# Side-chain swaps in a nanobody against an MPN domain

The target is an MPN domain-containing protein from Gammaproteobacteria, possibly just one domain of it: MQHALANRQHETFAVLYLNNQHAILDMEELFQGTIDAASVYPREVVRHVLNKGAAAVILCHNHPSGSTQASQADIQITRRLQSALELIDVRVLDHLIVAGSHVVSFTEQGLM

The starting nanobody, with both chains numbered sequentially rather than by an antibody scheme: EVQLVESGGGLVQAGGSLRLSCVASGIILRFTFNAWYRQPPGNERDWVATIVAGYTGYADSVKGRFTVSRDNAKNTLYLQMNSLEPEDTATYYCWDIWNKIWGQGTLVTVSS

Predicted complex (target, then binder):
């Protein structure tokens, strides 16, 4: 399978940037390593969002283990980013976890 | 090897309809983010429509007339174009942001 995050050996956090009409502005891999408050920096996400002129984002990261379960750390960082981006009028539309051949959506799981 | 191949273009009268197809190989479209663009003769490539996760978006000039969709079983992206106008004349391209791959394009000519 050719999903960009599916074969990564480390957790990688990426952001898809969208305008108000949902045109794709860019996508960037911003952080590597265990995804938690120590490795994902809201101020960097905000800086990149502003530089791209984004109105909405989709958050993505992978689980190299293949686990489809969102961790409490995943949920907590998502809520932190939603709060930070809401202040500048940027919507977090979803958070996707790539786990092997599976993609899990926070919105579909009721986690957002 | 990742490839996107568009088809379905042709000559059509104003007010008519066409459905464009974009068949993907080497990637699974359900796990990636895609858009349609068009390049009118002598002009730059313009965004037409986006399909990302459960979200779609459309340029103002096509909203209400064009519909983007995906058939996961056929690994194919579609653009249904209704109520075509001469200004819709362009080469239409599908695009995948994760792999940064364009198709070869399919020409649509709308005559009055």
């Amino acid at each position: 399978m050719q999903h960009a995050l599916a074969n990564r050996q480390h957790e990688t956090f990426a952001v898809l940037y969208l305008n108000n009409q949902h045109a794709i502005l860019d996508m960037e891999e911003l952080f590597q390593g265990t995804i938690d408050a120590a490795s994902v920096y809201p101020r960097e996400v905000v800086r990149h969002v502003l530089n791209k002129g984004a109105a909405a984002v989709i958050l993505c990261h992978n689980h190299p283990s293949g686990s489809t379960q969102a961790s409490q750390a995943d949920i907590q960082i998502t809520r932190r980013l939603q709060s930070a981006l809401e202040l500048i009028d940027v919507r977090v539309l979803d958070h996707l976890i790539v786990a092997g051949s599976h993609v899990v959506s926070f919105t579909e799981q009721g986690l957002m | 090897e990742v490839q996107l191949v568009e088809s379905g273009g042709g000559l059509v009268q104003a007010g008519g309809s066409l459905r464009l197809s974009c068949v993907a190989s080497g990637i699974i479209l359900r796990f990636t983010f895609n858009a349609w663009y068009r390049q009118p003769p002598g002009n730059e490539r313009d965004w037409v429509a986006t399909i990302v996760a459960g979200y779609t978006g459309y340029a103002d000039s096509v909203k209400g007339r064009f519909t983007v969709s995906r058939d996961n079983a056929k690994n194919t992206l579609y653009l249904q174009m209704n109520s075509l106008e001469p200004e819709d004349t362009a080469t239409y391209y599908c695009w995948d942001i994760w792999n940064k791959i364009w198709g070869q394009g399919t020409l649509v000519t709308v005559s009055s």

Nothing here has been tested at the bench, so every structure and every effect on binding is a computed prediction.

## The three binding loops

The first step swaps the binder's Ile27 to His, Ala53 to Ile and Trp98 to Arg, which should make binding weaker. Trp98 in CDR3 covers the target's His3, Ala4, Leu5, Met27 and Cys60, whereas Arg only grazes Met27. A charged, flexible side chain is probably a poor cover for that largely nonpolar patch. The binder's CDR1 also lets go of target Gln2 and His3, though its new Ile53 reaches target Leu96 and Val103. The starting design remains the running best.

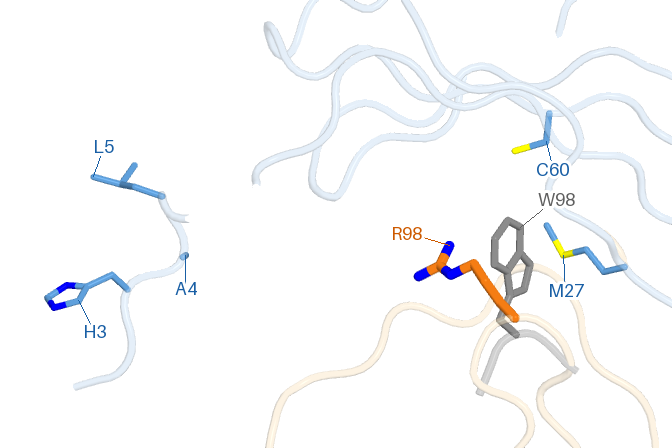
Binder Trp98 to Arg beside target His3, Ala4, Leu5, Met27 and Cys60, with the old side chain gray, the new one orange and target residues blue. The close-ups each come from a single predicted structure, whose polar contacts are dashed; a bond that most other predictions lack is treated as absent in the text.

Next come Phe33 to Met and Thr56 to Val, and against the running best the prediction is far worse. The binder's Phe33 rests on a hydrophobic patch formed by target Leu16, Met27, Cys60 and Leu96, and its Thr56 makes a backbone hydrogen bond to target His22. Neither replacement holds a lasting contact. Since a side-chain swap leaves the backbone atoms in place, losing that bond suggests the binder has shifted.

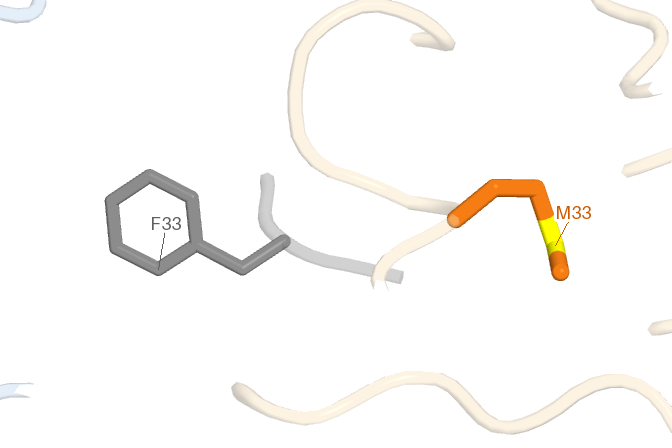
Phe33 to Met, with the old binder laid onto the new pose and no target residue close enough to draw.

In the modelling, Gly57 to Lys appears to compromise binding severely. This CDR2 glycine only brushes the target's Gln21 and His22, yet with Lys the model cannot place the binder reliably. Glycine may allow a close approach or a backbone shape that Lys makes difficult.

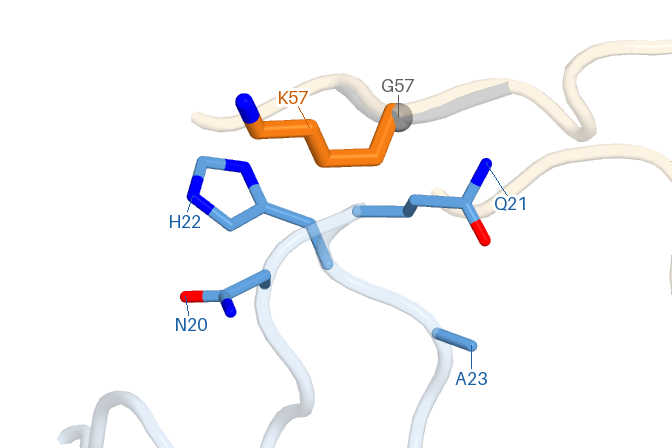
Gly57 to Lys near target Asn20, Gln21, His22 and Ala23, with the variant laid onto the earlier design's pose.

Were the binder to take on Ile27 to Leu, Phe33 to Asp and Gly57 to Asp, the expected result would be a large loss of binding. No dependable pose emerges. Asp33 would put a charge against the greasy patch around target Leu16, which is likely costly, but the sensitive Gly57 changes too, so the blame cannot be assigned.

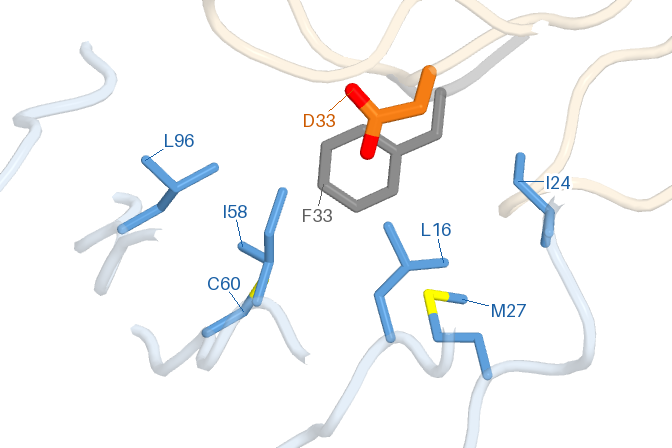
Phe33 to Asp near target Leu16, Ile24, Met27, Ile58, Cys60 and Leu96, with the variant laid onto the earlier design's pose.

Swapping Gly57 to Asn on its own should make binding much weaker. Again the binder's placement becomes uncertain. Asn is neutral and shorter than Lys, so charge alone cannot explain the trouble beside target Gln21 and His22.

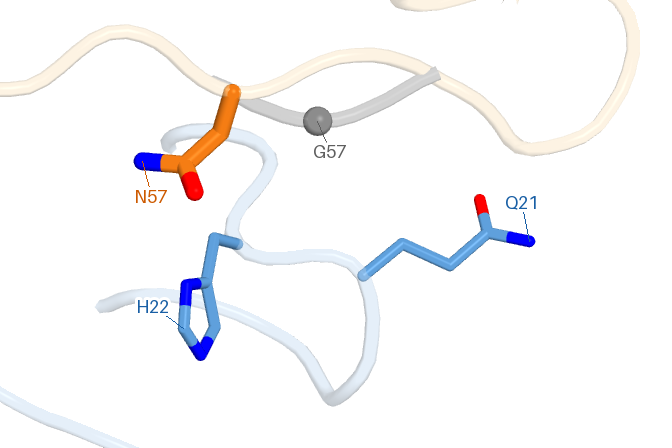
Gly57 to Asn beside target Gln21 and His22.

The step with Phe31 to Tyr, Thr56 to Leu and Trp95 to Asn is computed to fall far behind the running best. The binder's Phe31 touches target His3, Ser101 and Val103 and bonds to His3 through its backbone, while Tyr keeps only Val103. Small, polar Asn95 gives up the tryptophan's contact with target Ile24. Leu56 retains the backbone bond to target His22, so that bond does not require threonine. The thinner packing elsewhere is the likelier problem.

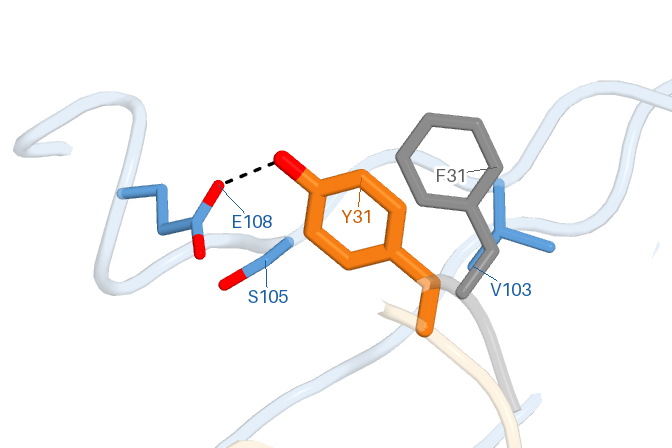
Phe31 to Tyr near target Val103, Ser105 and Glu108, with the old binder laid onto the new pose.

Together, Ile28 to Phe, Thr50 to Ile and Tyr55 to Gly appear to cut predicted binding sharply, and the pose is too uncertain to read. In the running best, the binder's Ile28 has no regular partner, but Thr50 hydrogen-bonds to the backbone of target His22, and Tyr55 lies against target His22 and Leu93, bonding to the latter's backbone. Ile lacks a hydroxyl and Gly has no side chain, so two plausible CDR2 anchors disappear at once.

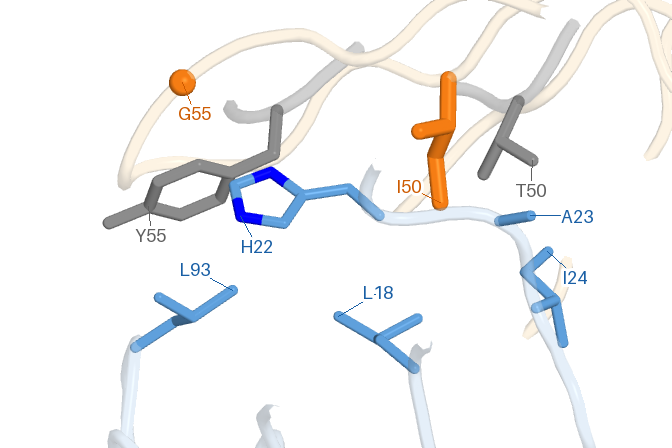
Thr50 to Ile and Tyr55 to Gly near target Leu18, His22, Ala23, Ile24 and Leu93.

## CDR1 and the patch around target Leu16

If the binder took on Phe33 to Arg, the model would expect a major loss of binding. This swap alone leaves it without a trustworthy pose. The likely reason is that target Leu16, Met27, Cys60 and Leu96 offer nothing to compensate a buried positive charge.

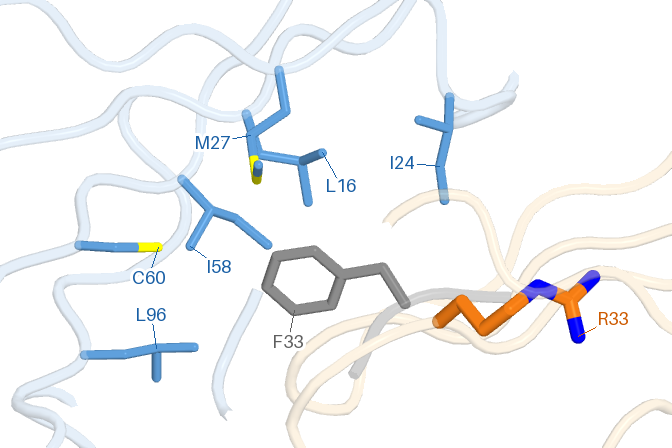
Phe33 to Arg near target Leu16, Ile24, Met27, Ile58, Cys60 and Leu96.

Adding Phe31 to Asn, Phe33 to Pro and Trp98 to Phe should make binding tighter. Asn31 trades the old contacts at target His3 and Ser101 for hydrogen bonds to the Val103 backbone and to Glu108, and the binder's Arg30 gains a salt bridge with that same glutamate. Pro33 touches only target Leu16, but stays nonpolar and may stiffen the loop. Phe98 keeps target His3, Met27 and Cys60 and adds Val98. Smaller side chains may let CDR1 settle against the target's strand, though no swap can be credited alone. All three carry forward into the new running best.

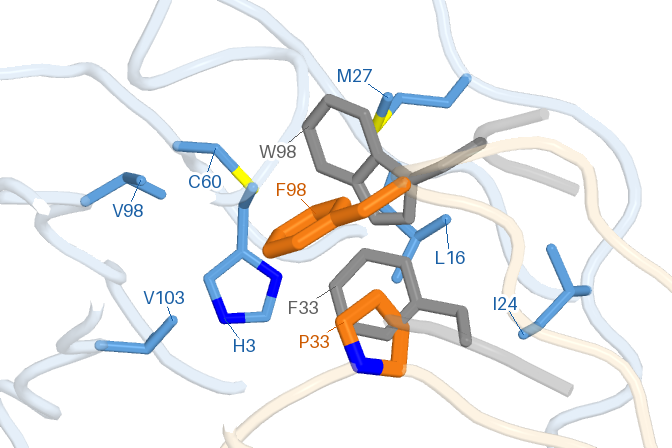
Trp98 to Phe and Phe33 to Pro among target His3, Leu16, Ile24, Met27, Cys60, Val98 and Val103.

With Asn31 to Ile and Ile97 to Gly, the prediction is far worse than for the running best. Ile31 still touches target Val103 but has no amide for the two hydrogen bonds, and the binder's Arg30 loses its salt bridge. In CDR3, Ile97 spans target Leu16, Ile24, Asp26 and Met27, while Gly scarcely reaches Met27. Either loss could be responsible.

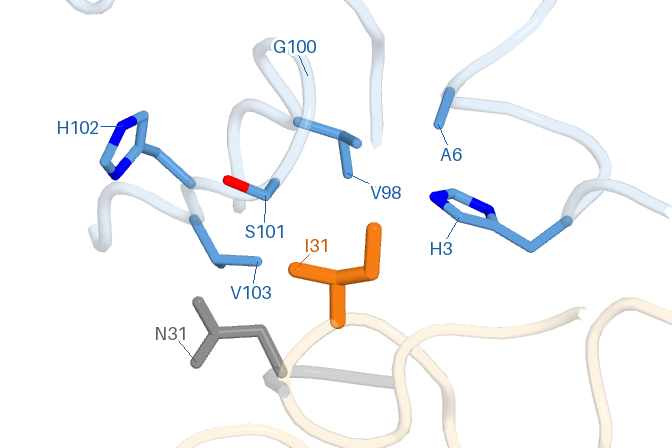
Asn31 to Ile near target His3, Ala6, Val98 and Gly100 through Val103, with the old binder laid onto the new pose.

Pro33 to His with Asn34 to Gly appears, in the model, to damage binding badly. His33 fails to keep the proline's contact with target Leu16, and Gly34 drops a faint one with Ile24. The binder's Arg30 and Asn31 also lose their hold on target Glu108 and Val103. Replacing a rigid residue and adding a flexible one may loosen this whole stretch of CDR1.

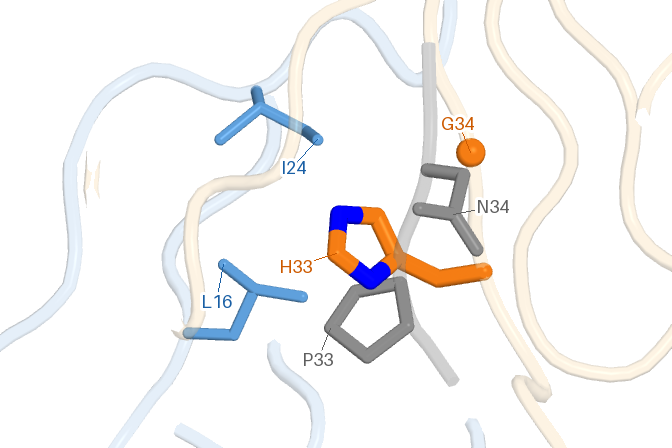
Pro33 to His and Asn34 to Gly near target Leu16 and Ile24.

## CDR2 at target His22, and CDR1 at Val103

Were the binder to adopt Tyr55 to Trp and Gly57 to Gln, binding would be expected to weaken. Trp55 adds contact with target Leu18 but loses the hydrogen bond to the Leu93 backbone. Gln57 lies against target His22, while the binder's Thr56 loses its backbone bond to that residue. A side chain can therefore fit at position 57, at least alongside Trp55, but the extra packing seems not to repay the lost bonds.

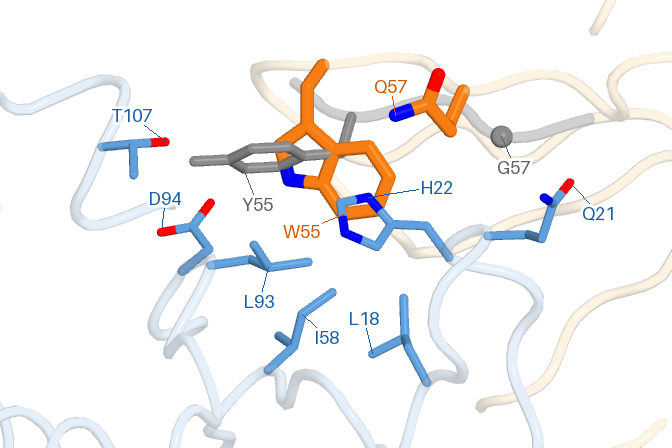
Tyr55 to Trp and Gly57 to Gln near target Leu18, Gln21, His22, Ile58, Leu93, Asp94 and Thr107.

Changing Thr32 to Ser should make little difference to binding. Thr only skims target His3 and Val103, and Ser still skims Val103, so the missing methyl group seems to contribute little. The running best keeps Thr32.

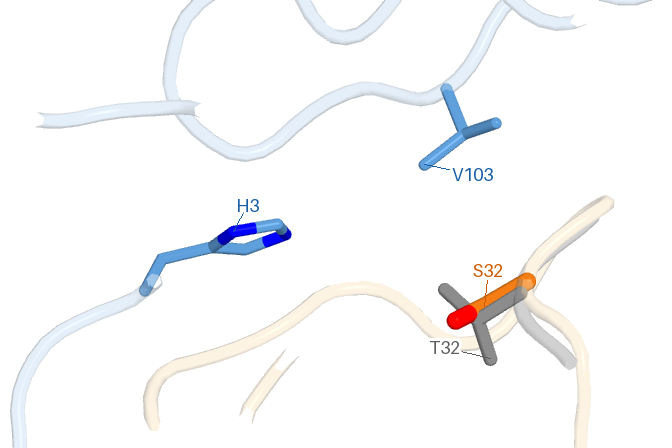
Thr32 to Ser beside target His3 and Val103.

For Asn31 to Leu, Val52 to Ile and Phe98 to Ser, the computed result is far below the running best. Leu31 touches target Ser101, His102 and Val103 but cannot make the asparagine's side-chain hydrogen bonds, and the binder's Arg30 parts from target Glu108. Ile52 adds target Leu16 to its contact with Ile58. Ser98 is too small to replace a ring lying across target His3, Met27, Cys60 and Val98. The lost bonds and that exposed patch probably outweigh the gains.

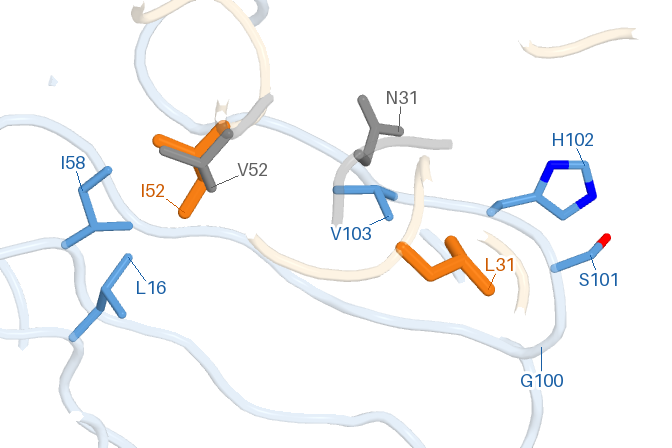
Asn31 to Leu and Val52 to Ile near target Leu16, Ile58 and Gly100 through Val103, with the old binder laid onto the new pose.

## CDR3 around target Met27

By prediction, Phe98 to Tyr appears to compromise binding. The ring keeps target Met27 and Cys60 but loses His3 and Val98. The only chemical difference is a hydroxyl, which perhaps finds neither room nor a partner on this mostly nonpolar surface.

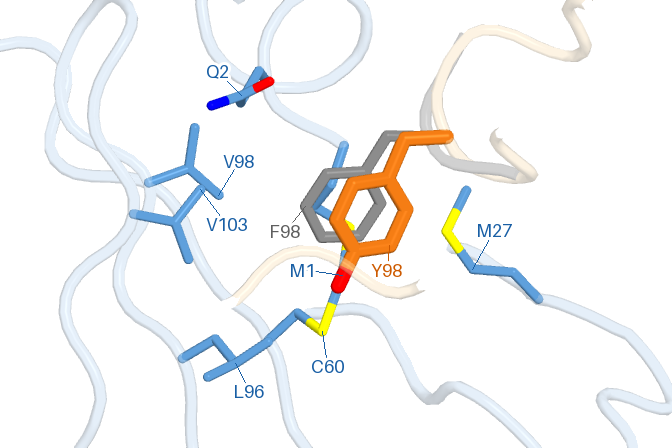
Phe98 to Tyr near target Met1, Gln2, Met27, Cys60, Leu96, Val98 and Val103.

Should the binder take on Ile97 to Glu, the modelled result would be an improvement in binding. Glu keeps the contacts with target Leu16, Ile24 and Met27, presumably through its methylene groups. It also brings a negative charge close to target Asp26, which would ordinarily be unfavorable, so the contacts do not explain the gain. Glu97 joins the running best.

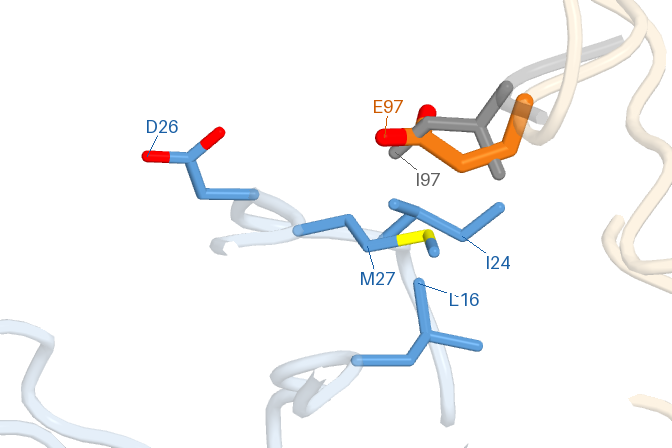
Ile97 to Glu beside target Leu16, Ile24, Asp26 and Met27.

## Target Asp94 and the N-terminus

Adding Arg30 to Thr and Tyr55 to His should tighten binding. Thr30 gives up the salt bridge to target Glu108 and only brushes Val103, so that bridge looks dispensable. His55 leaves target His22 but keeps the contact and backbone hydrogen bond with Leu93, and it now touches and hydrogen-bonds to Asp94. A compact polar ring plausibly suits this acidic loop, although neither swap is tested alone. Both enter the running best.

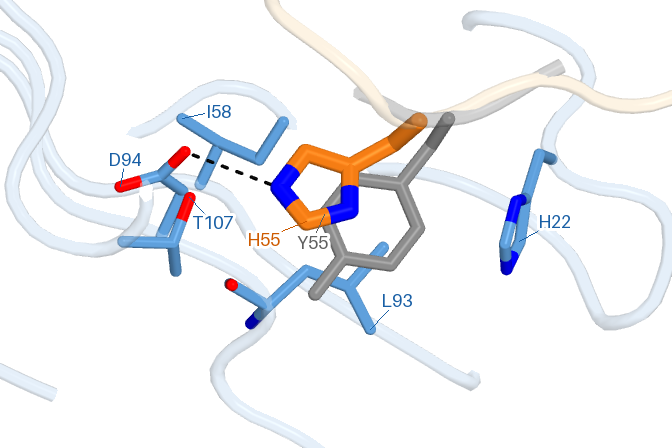
Tyr55 to His near target His22, Ile58, Leu93, Asp94 and Thr107.

Combining Ile27 to Val, Thr32 to Glu and Phe98 to Asn gives a worse prediction than the running best. Val27 loses target His3. Glu32 exchanges the threonine's packing against target His3 and Val103 for hydrogen bonds to the backbone of Met1, Gln2 and His3. Asn98 also bonds to target Met1, but keeps only Met27 from the ring's broad footprint. Meanwhile the binder's Ile28, Asn31 and His55 each lose a hydrogen bond. New bonds to a possibly mobile chain end seem a poor trade.

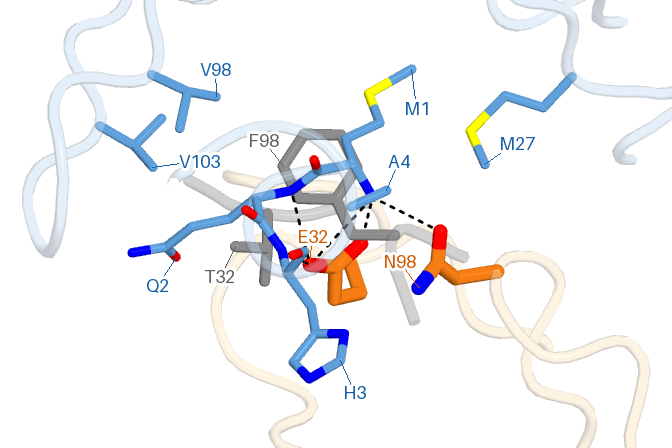
Phe98 to Asn and Thr32 to Glu near target Met1 through Ala4, Met27, Val98 and Val103.

Gly26 to Phe with Lys100 to Arg appears to be neutral for predicted binding. Both original residues hardly reach the target. Phe26 now rests against target Met1, and Arg100 forms a salt bridge with target Asp26 and a hydrogen bond to the Met27 backbone. Such peripheral contacts may gain little over contact with water, and neither swap is kept.

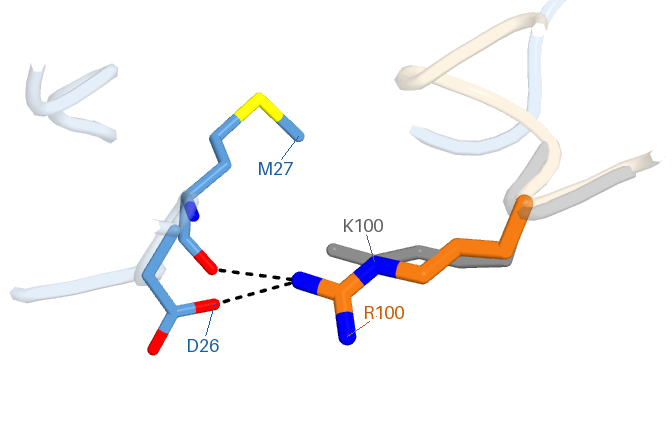
Lys100 to Arg beside target Asp26 and Met27.

## What this target wants from a binder

The best design overall carries Arg30 to Thr, Phe31 to Asn, Phe33 to Pro, Tyr55 to His, Ile97 to Glu and Trp98 to Phe. It is predicted to bind far better than the start, with a confidently modelled interface.

Its sequence: EVQLVESGGGLVQAGGSLRLSCVASGIILTNTPNAWYRQPPGNERDWVATIVAGHTGYADSVKGRFTVSRDNAKNTLYLQMNSLEPEDTATYYCWDEFNKIWGQGTLVTVSS

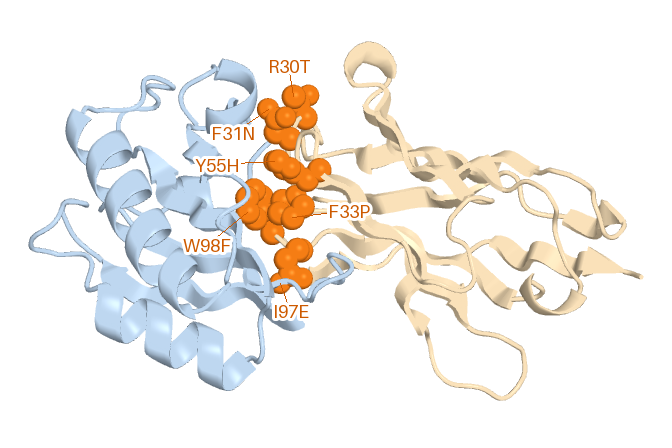
The whole final complex, with the target pale blue, the binder pale orange and side chains that differ from the start as orange spheres.

The predictions favor nonpolar cover over the target's Leu16, Ile24, Met27 and Cys60. At binder position 98 that means an aromatic ring, with Phe preferred to Tyr. Position 33 does well with Phe in the starting design and Pro in the later ones. Position 97 seems to need enough side chain to reach target Leu16, Ile24 and Met27, with Glu beating Ile for reasons that remain unclear.

Around that patch, they favor hydrogen bonds to the target's backbone: binder Asn31 to Val103, Thr50 and the backbone of Thr56 to His22, His55 to Leu93, and the backbone of Ile28 to His3. His55 also engages target Asp94. The binder's Val52 covers target Leu16 and Ile58, and its framework residues Trp47 and Asp60, never varied here, meet the target's Gln21 loop.

The predictions argue against charge at binder position 33, replacing Gly57, and nonpolar substitutes for Asn31 or small polar ones at 98, though those last two come only from combined swaps. Extra contacts with the target's N-terminus or Asp26 bring no predicted gain in the combinations tried.